# Designing a minibinder for a rosid PH domain-containing protein

The target is a PH domain-containing protein from rosids.

Target sequence: MSMSNALDFVSKGGELLKRTRKGALHWKQVSFNVNSNFQVVAKLKSKHVAGTFTKKKKCVVTGVHHDIPVWNGREKEDGGEKAYFGIITTDRVVEFECQSKGDMQMWTEGIQQMLNYCSNMI

Starting binder sequence: NEERRRERRRLRRVMRRLLRYLERAEEAEEGGESGEESYEAVAEDEELLQQLASGMSPEMISLVMMILRAVRRARAAAQ

Predicted complex (target, then binder):
Amino acid sequence: MSMSNALDFVSKGGELLKRTRKGALHWKQVSFNVNSNFQVVAKLKSKHVAGTFTKKKKCVVTGVHHDIPVWNGREKEDGGEKAYFGIITTDRVVEFECQSKGDMQMWTEGIQQMLNYCSNMI
Amino acid sequence: NEERRRERRRLRRVMRRLLRYLERAEEAEEGGESGEESYEAVAEDEELLQQLASGMSPEMISLVMMILRAVRRARAAAQ
Repeated sequence: MSMSNALDFVSKGGELLKRTRKGALHWKQVSFNVNSNFQVVAKLKSKHVAGTFTKKKKCVVTGVHHDIPVWNGREKEDGGEKAYFGIITTDRVVEFECQSKGDMQMWTEGIQQMLNYCSNMI
Repeated sequence: NEERRRERRRLRRVMRRLLRYLERAEEAEEGGESGEESYEAVAEDEELLQQLASGMSPEMISLVMMILRAVRRARAAAQ
């Protein structure tokens, strides 16, 4: 997998299914970029059915987990194709469901490369 | 090697300036008021970043190119 492709992929971003602490599932528009302090920042936007308004949340990312097991209650819907990853933030690990292992690998590779480059800048 | 360390500090400073430009551009897009000042300074920083990166590792070049593409998009949107 090309390093520049994965970086562009996560910077452009896309839709990911996020699980809240209470177990609720919400679709988020998610992207990853570098701030002026050379930290990786995740930007998450909520989708609104009728809305022109999108609430935005930003969090600093310090790591990525690519071995998240299938979420409880999603086993029958998984079909064996879905994959999961998490981002380590200052508050907690935030988990996402991807449509495929290939997609999950693009996300985790891009985020990890961004983290590696930022640590080299410090 | 002192010259190598000096070059990396210069690279970091230019990258930080361009990343700050991107942050201001994002704030303006979200309804914040920001000046559209110094397009020439941004262009000079882009060129300088390319020069400083020419001797860097493939990994660093990848990061530099990501930043440059983002700056170019932001400048185009400001036109």

Every structure and binding effect described here is a computational prediction, not a measurement.

## Hydrophobic contacts and their neighbours

Is the M66F mutant predicted to bind better than its parent, the starting design? Yes, it is. On binder helix 3, methionine rests against target L7 and M114. Phenylalanine keeps both contacts and reaches target S11, while binder S62 gains contact with target Y117, and binder L63 with target M121. The broad, rigid ring probably fills this largely nonpolar patch more fully. This mutant becomes the parent.

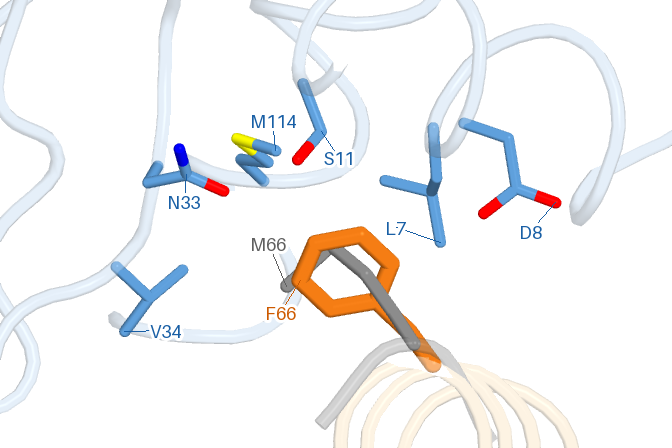
M66F near target L7, S11 and M114, with the old side chain gray, the new one orange and target residues blue. These views use one predicted model apiece and draw its polar contacts as dashes; the text counts only contacts that most of the models share.

Is predicted binding lost with L63F? No, it is preserved. This helix 3 position keeps target Y117 but trades M121 for V34, and binder S62 loses its contact with target Y117. The exchanges seem to balance, so the parent keeps leucine.

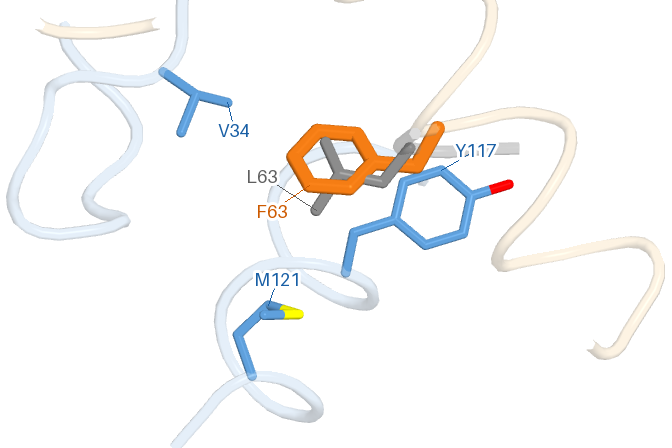
L63F with target V34, Y117 and M121.

Is R16Y enhancing, neutral or detrimental for modelled affinity? It is detrimental. On helix 1, arginine lies against target S36 and F38 and hydrogen-bonds to the S36 backbone. Tyrosine retains only the packing against S36, and binder L63 loses target M121. The stiff ring may be unable to follow the flexible arginine's path along the surface.

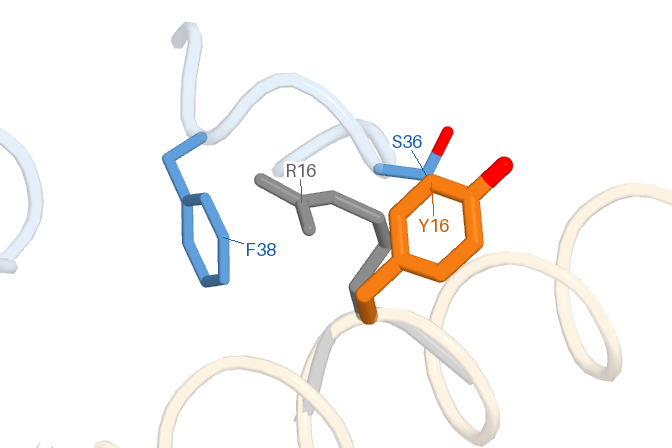
R16Y with target S36 and F38.

## Helix 3 and the surrounding polar contacts

Does E23T/S62D/F66A make a better predicted binder than the parent? No, a far poorer one. In the parent, binder E23 hydrogen-bonds to target S36, binder S62 meets target Y117, and binder F66 covers target L7, S11 and M114. The mutant cannot be placed reliably on the target, so its contacts are unknown. Removing the large ring is a plausible cause, but the three effects cannot be separated.

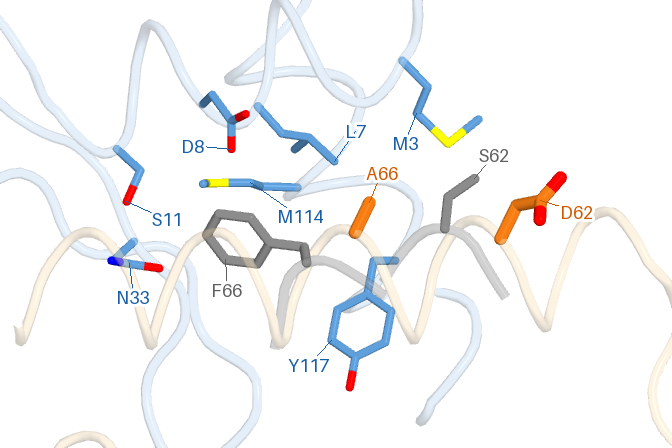
F66A and S62D with target residues including L7, S11, M114 and Y117.

Does computed binding decline with R12M/L63R/R69K? Yes, sharply. Methionine at binder position 12 touches target F38 and M121 but lacks arginine's hydrogen bond to the M121 backbone. Binder R63 adds a hydrogen bond to the target Y117 backbone, and binder K69 keeps the salt bridge to target D8. Meanwhile, binder E59, M60 and F66 lose contact with target Y117, M121 and S11, respectively. Putting a charge in leucine's hydrophobic site may cost more than the new bond repays, though that substitution is not tested alone.

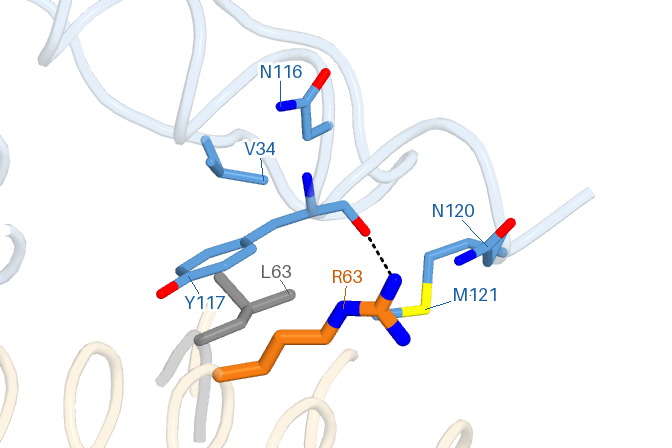
L63R with target residues including Y117, N120 and M121.

How would you classify the predicted effect of M15T/S62L/R69Y on affinity? It is detrimental. Binder T15 still meets target F38 and M121, but binder L62 leaves target Y117, and binder Y69 swaps the salt bridge with target D8 for contact with M3. Binder M65 gains target M1, while binder E26 loses target K58 and binder E59 loses target Y117. The new packing may not make up for the lost charge pairs.

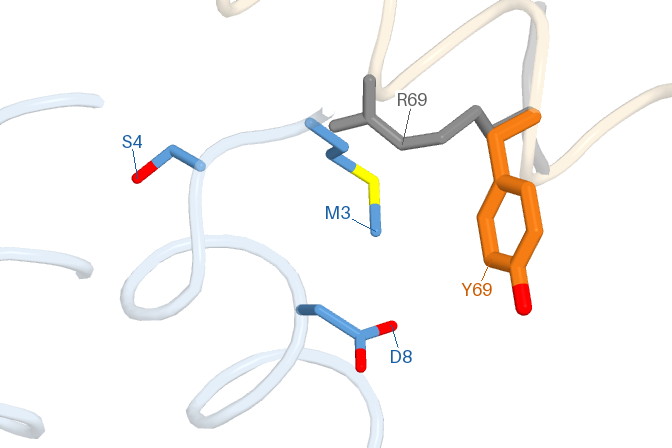
R69Y with target M3, S4 and D8.

Is R20L/E59K/R69E expected to outperform the parent? No, it is the poorer binder in the model. Binder L20 makes firmer contact with target S36, but binder K59 only grazes target Y117, and position 69 loses its salt bridge. Glutamate there puts a negative charge near target D8, which plausibly contributes to the decline.

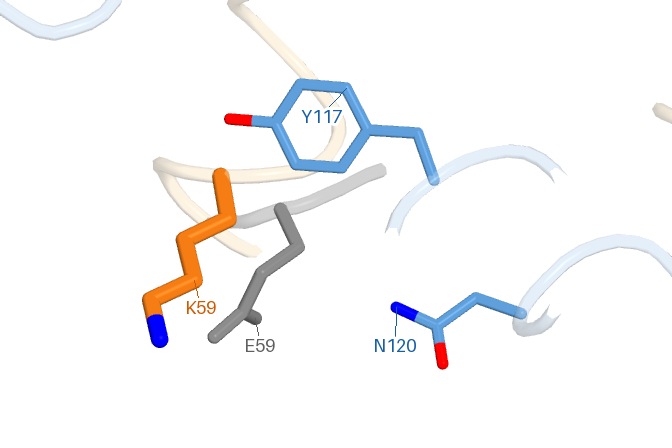
E59K with target Y117 and N120.

## The target's S36 loop, F38 and Y117

Does E23S weaken predicted binding? No, it holds about level. On helix 1, glutamate touches target N35 and hydrogen-bonds to both the side chain and backbone of S36, whereas the short serine makes no lasting contact. These bonds apparently add little, perhaps because water competes for the same groups. The parent keeps E23.

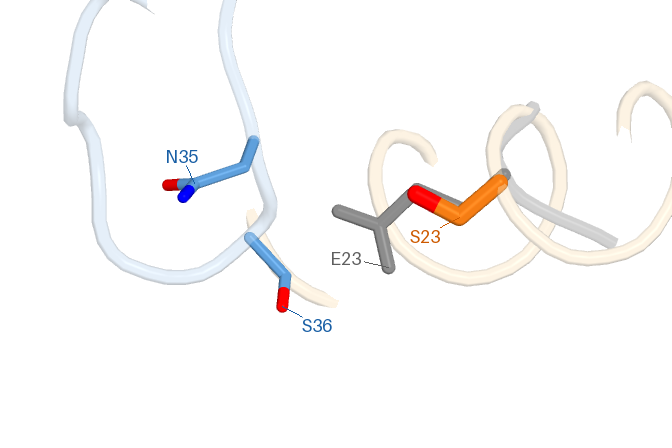
E23S with target N35 and S36.

Is E30N/S62A/R73L helpful, neutral or harmful to computed affinity? It is neutral. Binder position 30 gives up salt bridges to target K43 and K56, while binder A62 keeps target Y117 and adds M3. Binder position 73 loses only a glancing contact with target D8. Either these changes matter little or they offset one another, and none is carried forward.

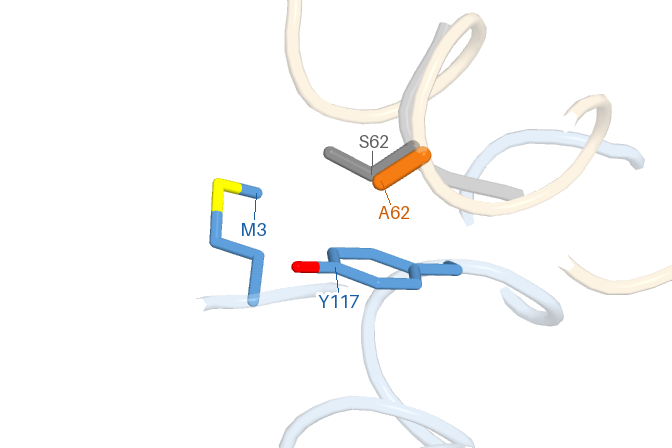
S62A with target M3 and Y117.

Is the R16I/E59A/A70Q mutant a better predicted binder than the parent? Yes, it is. Binder I16 gives up arginine's contacts with target S36 but keeps F38, a suitable partner for a branched hydrocarbon. Binder A59 still touches target Y117, and binder Q70 forms a hydrogen bond to target S11 where alanine had no steady contact. Binder E23 slips off target N35. Both the nonpolar fit and the new bond may help, but the credit belongs to the set, which gives the new parent.

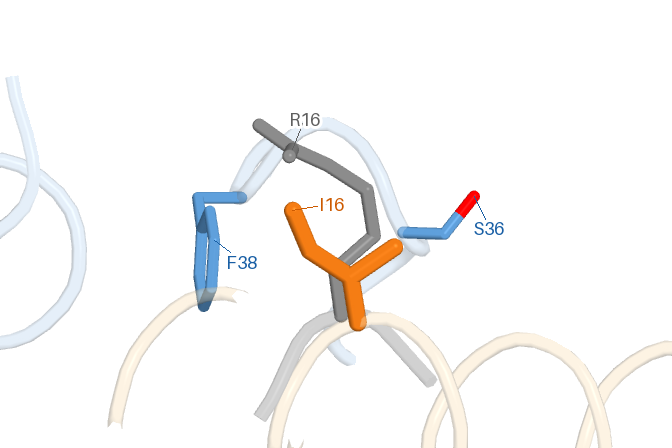
R16I with target S36 and F38.

Is modelled binding lost with I16M/L19Y/L63I? Yes, it falls steeply, and the binder sits differently on the target. Binder position 16 moves from target F38 to M121. Binder L19 had nestled among target V34, N35, S36 and F38, but tyrosine finds no stable partner. Binder I63 keeps target Y117 while exchanging F38 and M121 for M3 and L7. Tyrosine may be too bulky for leucine's site, although any of the substitutions could drive the shift.

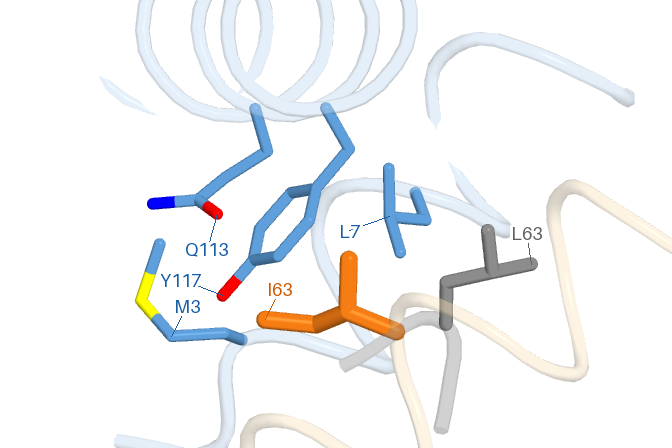
L63I with target M3, L7, Q113 and Y117, with the old binder laid onto the new pose.

Does I16N enhance predicted affinity, leave it alone or reduce it? It reduces it greatly. The binder again changes pose, and asparagine loses target F38 and merely brushes M121. Asparagine is close to isoleucine in size but polar, which suggests that this position needs nonpolar contact with F38. Arginine and isoleucine both reach that ring, whereas the tyrosine, methionine and asparagine variants do not.

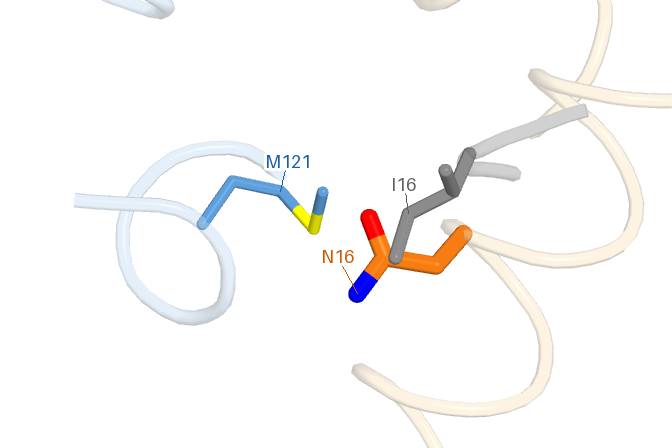
I16N with target M121, with the old binder laid onto the new pose.

## Around the rim of the interface

Should we expect E26D to bind better than the parent? No, the two are predicted to be on par. The shorter acid on helix 1 loses glutamate's packing against target K43 but keeps the salt bridges to K43 and K58, and binder E23 regains target N35. Either length seems able to serve these lysines. The parent keeps E26.

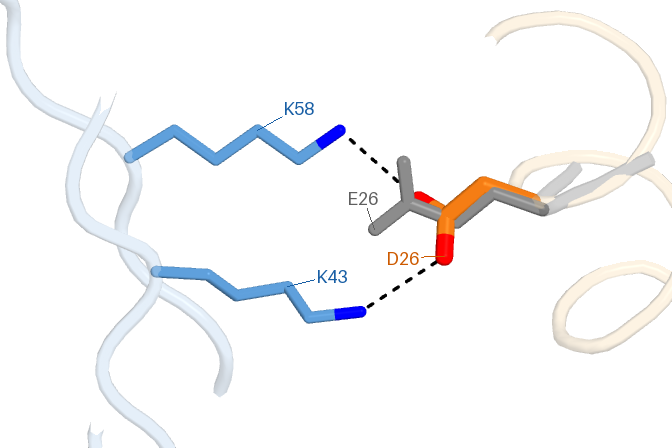
E26D with target K43 and K58.

Does S62M cost any predicted binding? No, it stays about the same. On helix 3, methionine keeps serine's contact with target Y117 and extends to M3 and S4. The extra contacts bring no clear gain, possibly because ordering a flexible side chain has its own cost, and the parent keeps serine.

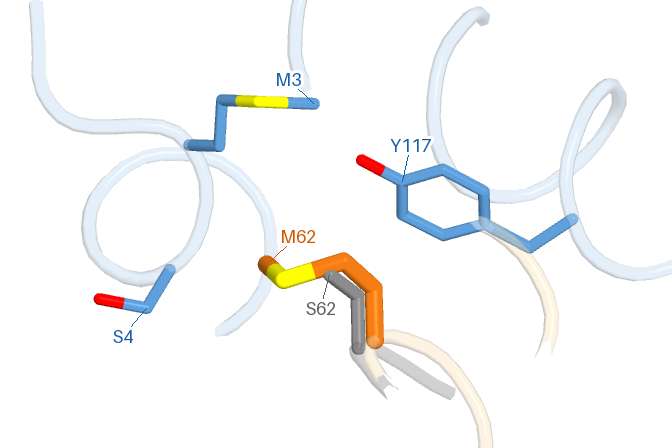
S62M with target M3, S4 and Y117.

Is the computed effect of R12K/R20Q/S62M on affinity enhancing, neutral or detrimental? It is neutral. Binder K12 reproduces arginine's packing against target F38 and M121 and its hydrogen bond to the M121 backbone. Binder Q20, like arginine, only skims target S36, and binder M62 again adds target M3 and S4. Lysine appears to be an adequate stand-in, but the parent is unchanged.

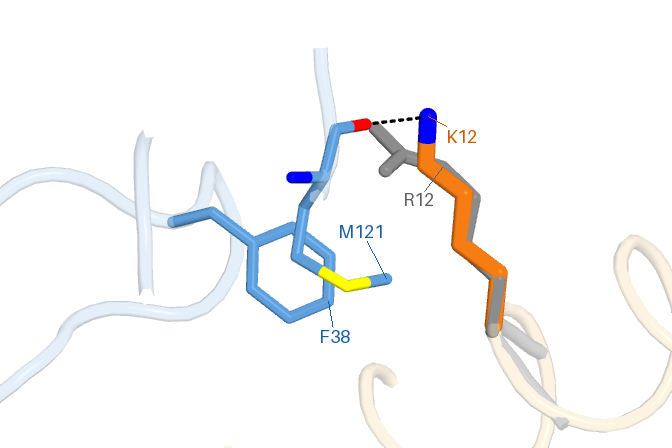
R12K with target F38 and M121.

Is S54D predicted to bind better than the parent? No, they are about equal. Neither serine nor aspartate at this helix 2 position makes steady contact with the target, which probably explains the tolerance. Binder E23 picks up target N35 without evident benefit, and the substitution is not kept.

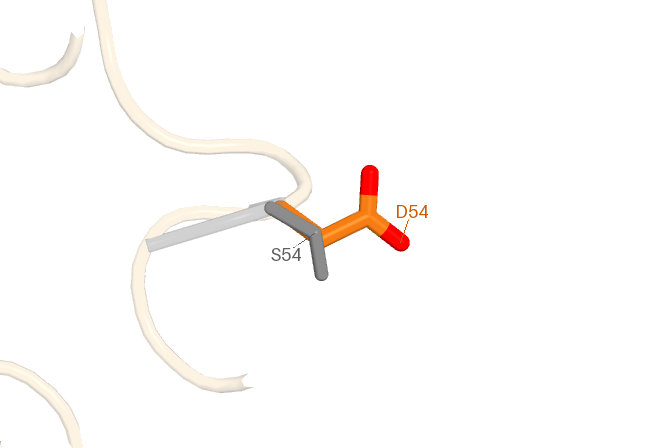
S54D, with no target residue close enough to be drawn.

## The interface as a whole

The best design carries R16I/E59A/M66F/A70Q. Its interface is modelled with confidence, and it is predicted to bind far better than the starting design.

Final binder sequence: NEERRRERRRLRRVMIRLLRYLERAEEAEEGGESGEESYEAVAEDEELLQQLASGMSPAMISLVMFILRQVRRARAAAQ

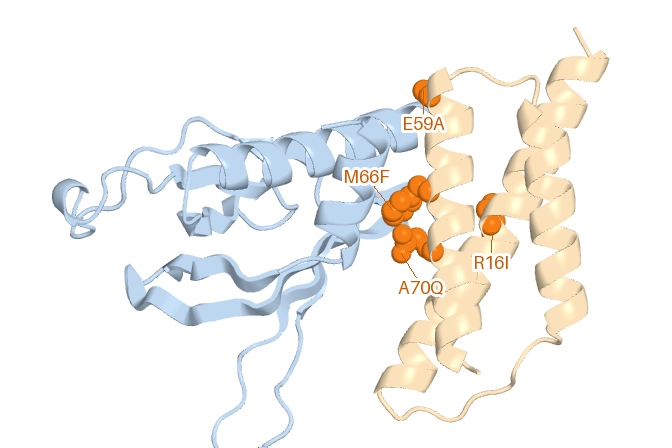
The final complex, with the target pale blue, the binder pale orange and side chains that differ from the start as orange spheres.

The predictions favor a hydrophobic face shared between two binder helices. On helix 1, M15, I16 and L19 gather around target F38. On helix 3, leucine or phenylalanine at position 63 meets target Y117, and phenylalanine at 66 covers target L7 and M114 better than methionine does. Single substitutions give the clearest evidence for positions 16 and 66.

Around this face, the favored binders have arginine or lysine at 12 for the target M121 backbone, an acid at 26 for target K43 and K58, and arginine at 69 for target D8. Binder Q70, bonded to target S11, and binder A59 are supported only as a set with I16. Binder positions 23 and 54 tolerate the substitutions tried singly, and methionine at 62 adds contacts without a predicted gain.

The predictions argue most directly against asparagine or tyrosine at binder position 16. With less certainty, since these appear only in combinations, they also discourage a bulky ring at 19, a charge at 63, a small side chain at 66 and loss of the positive charge at 69.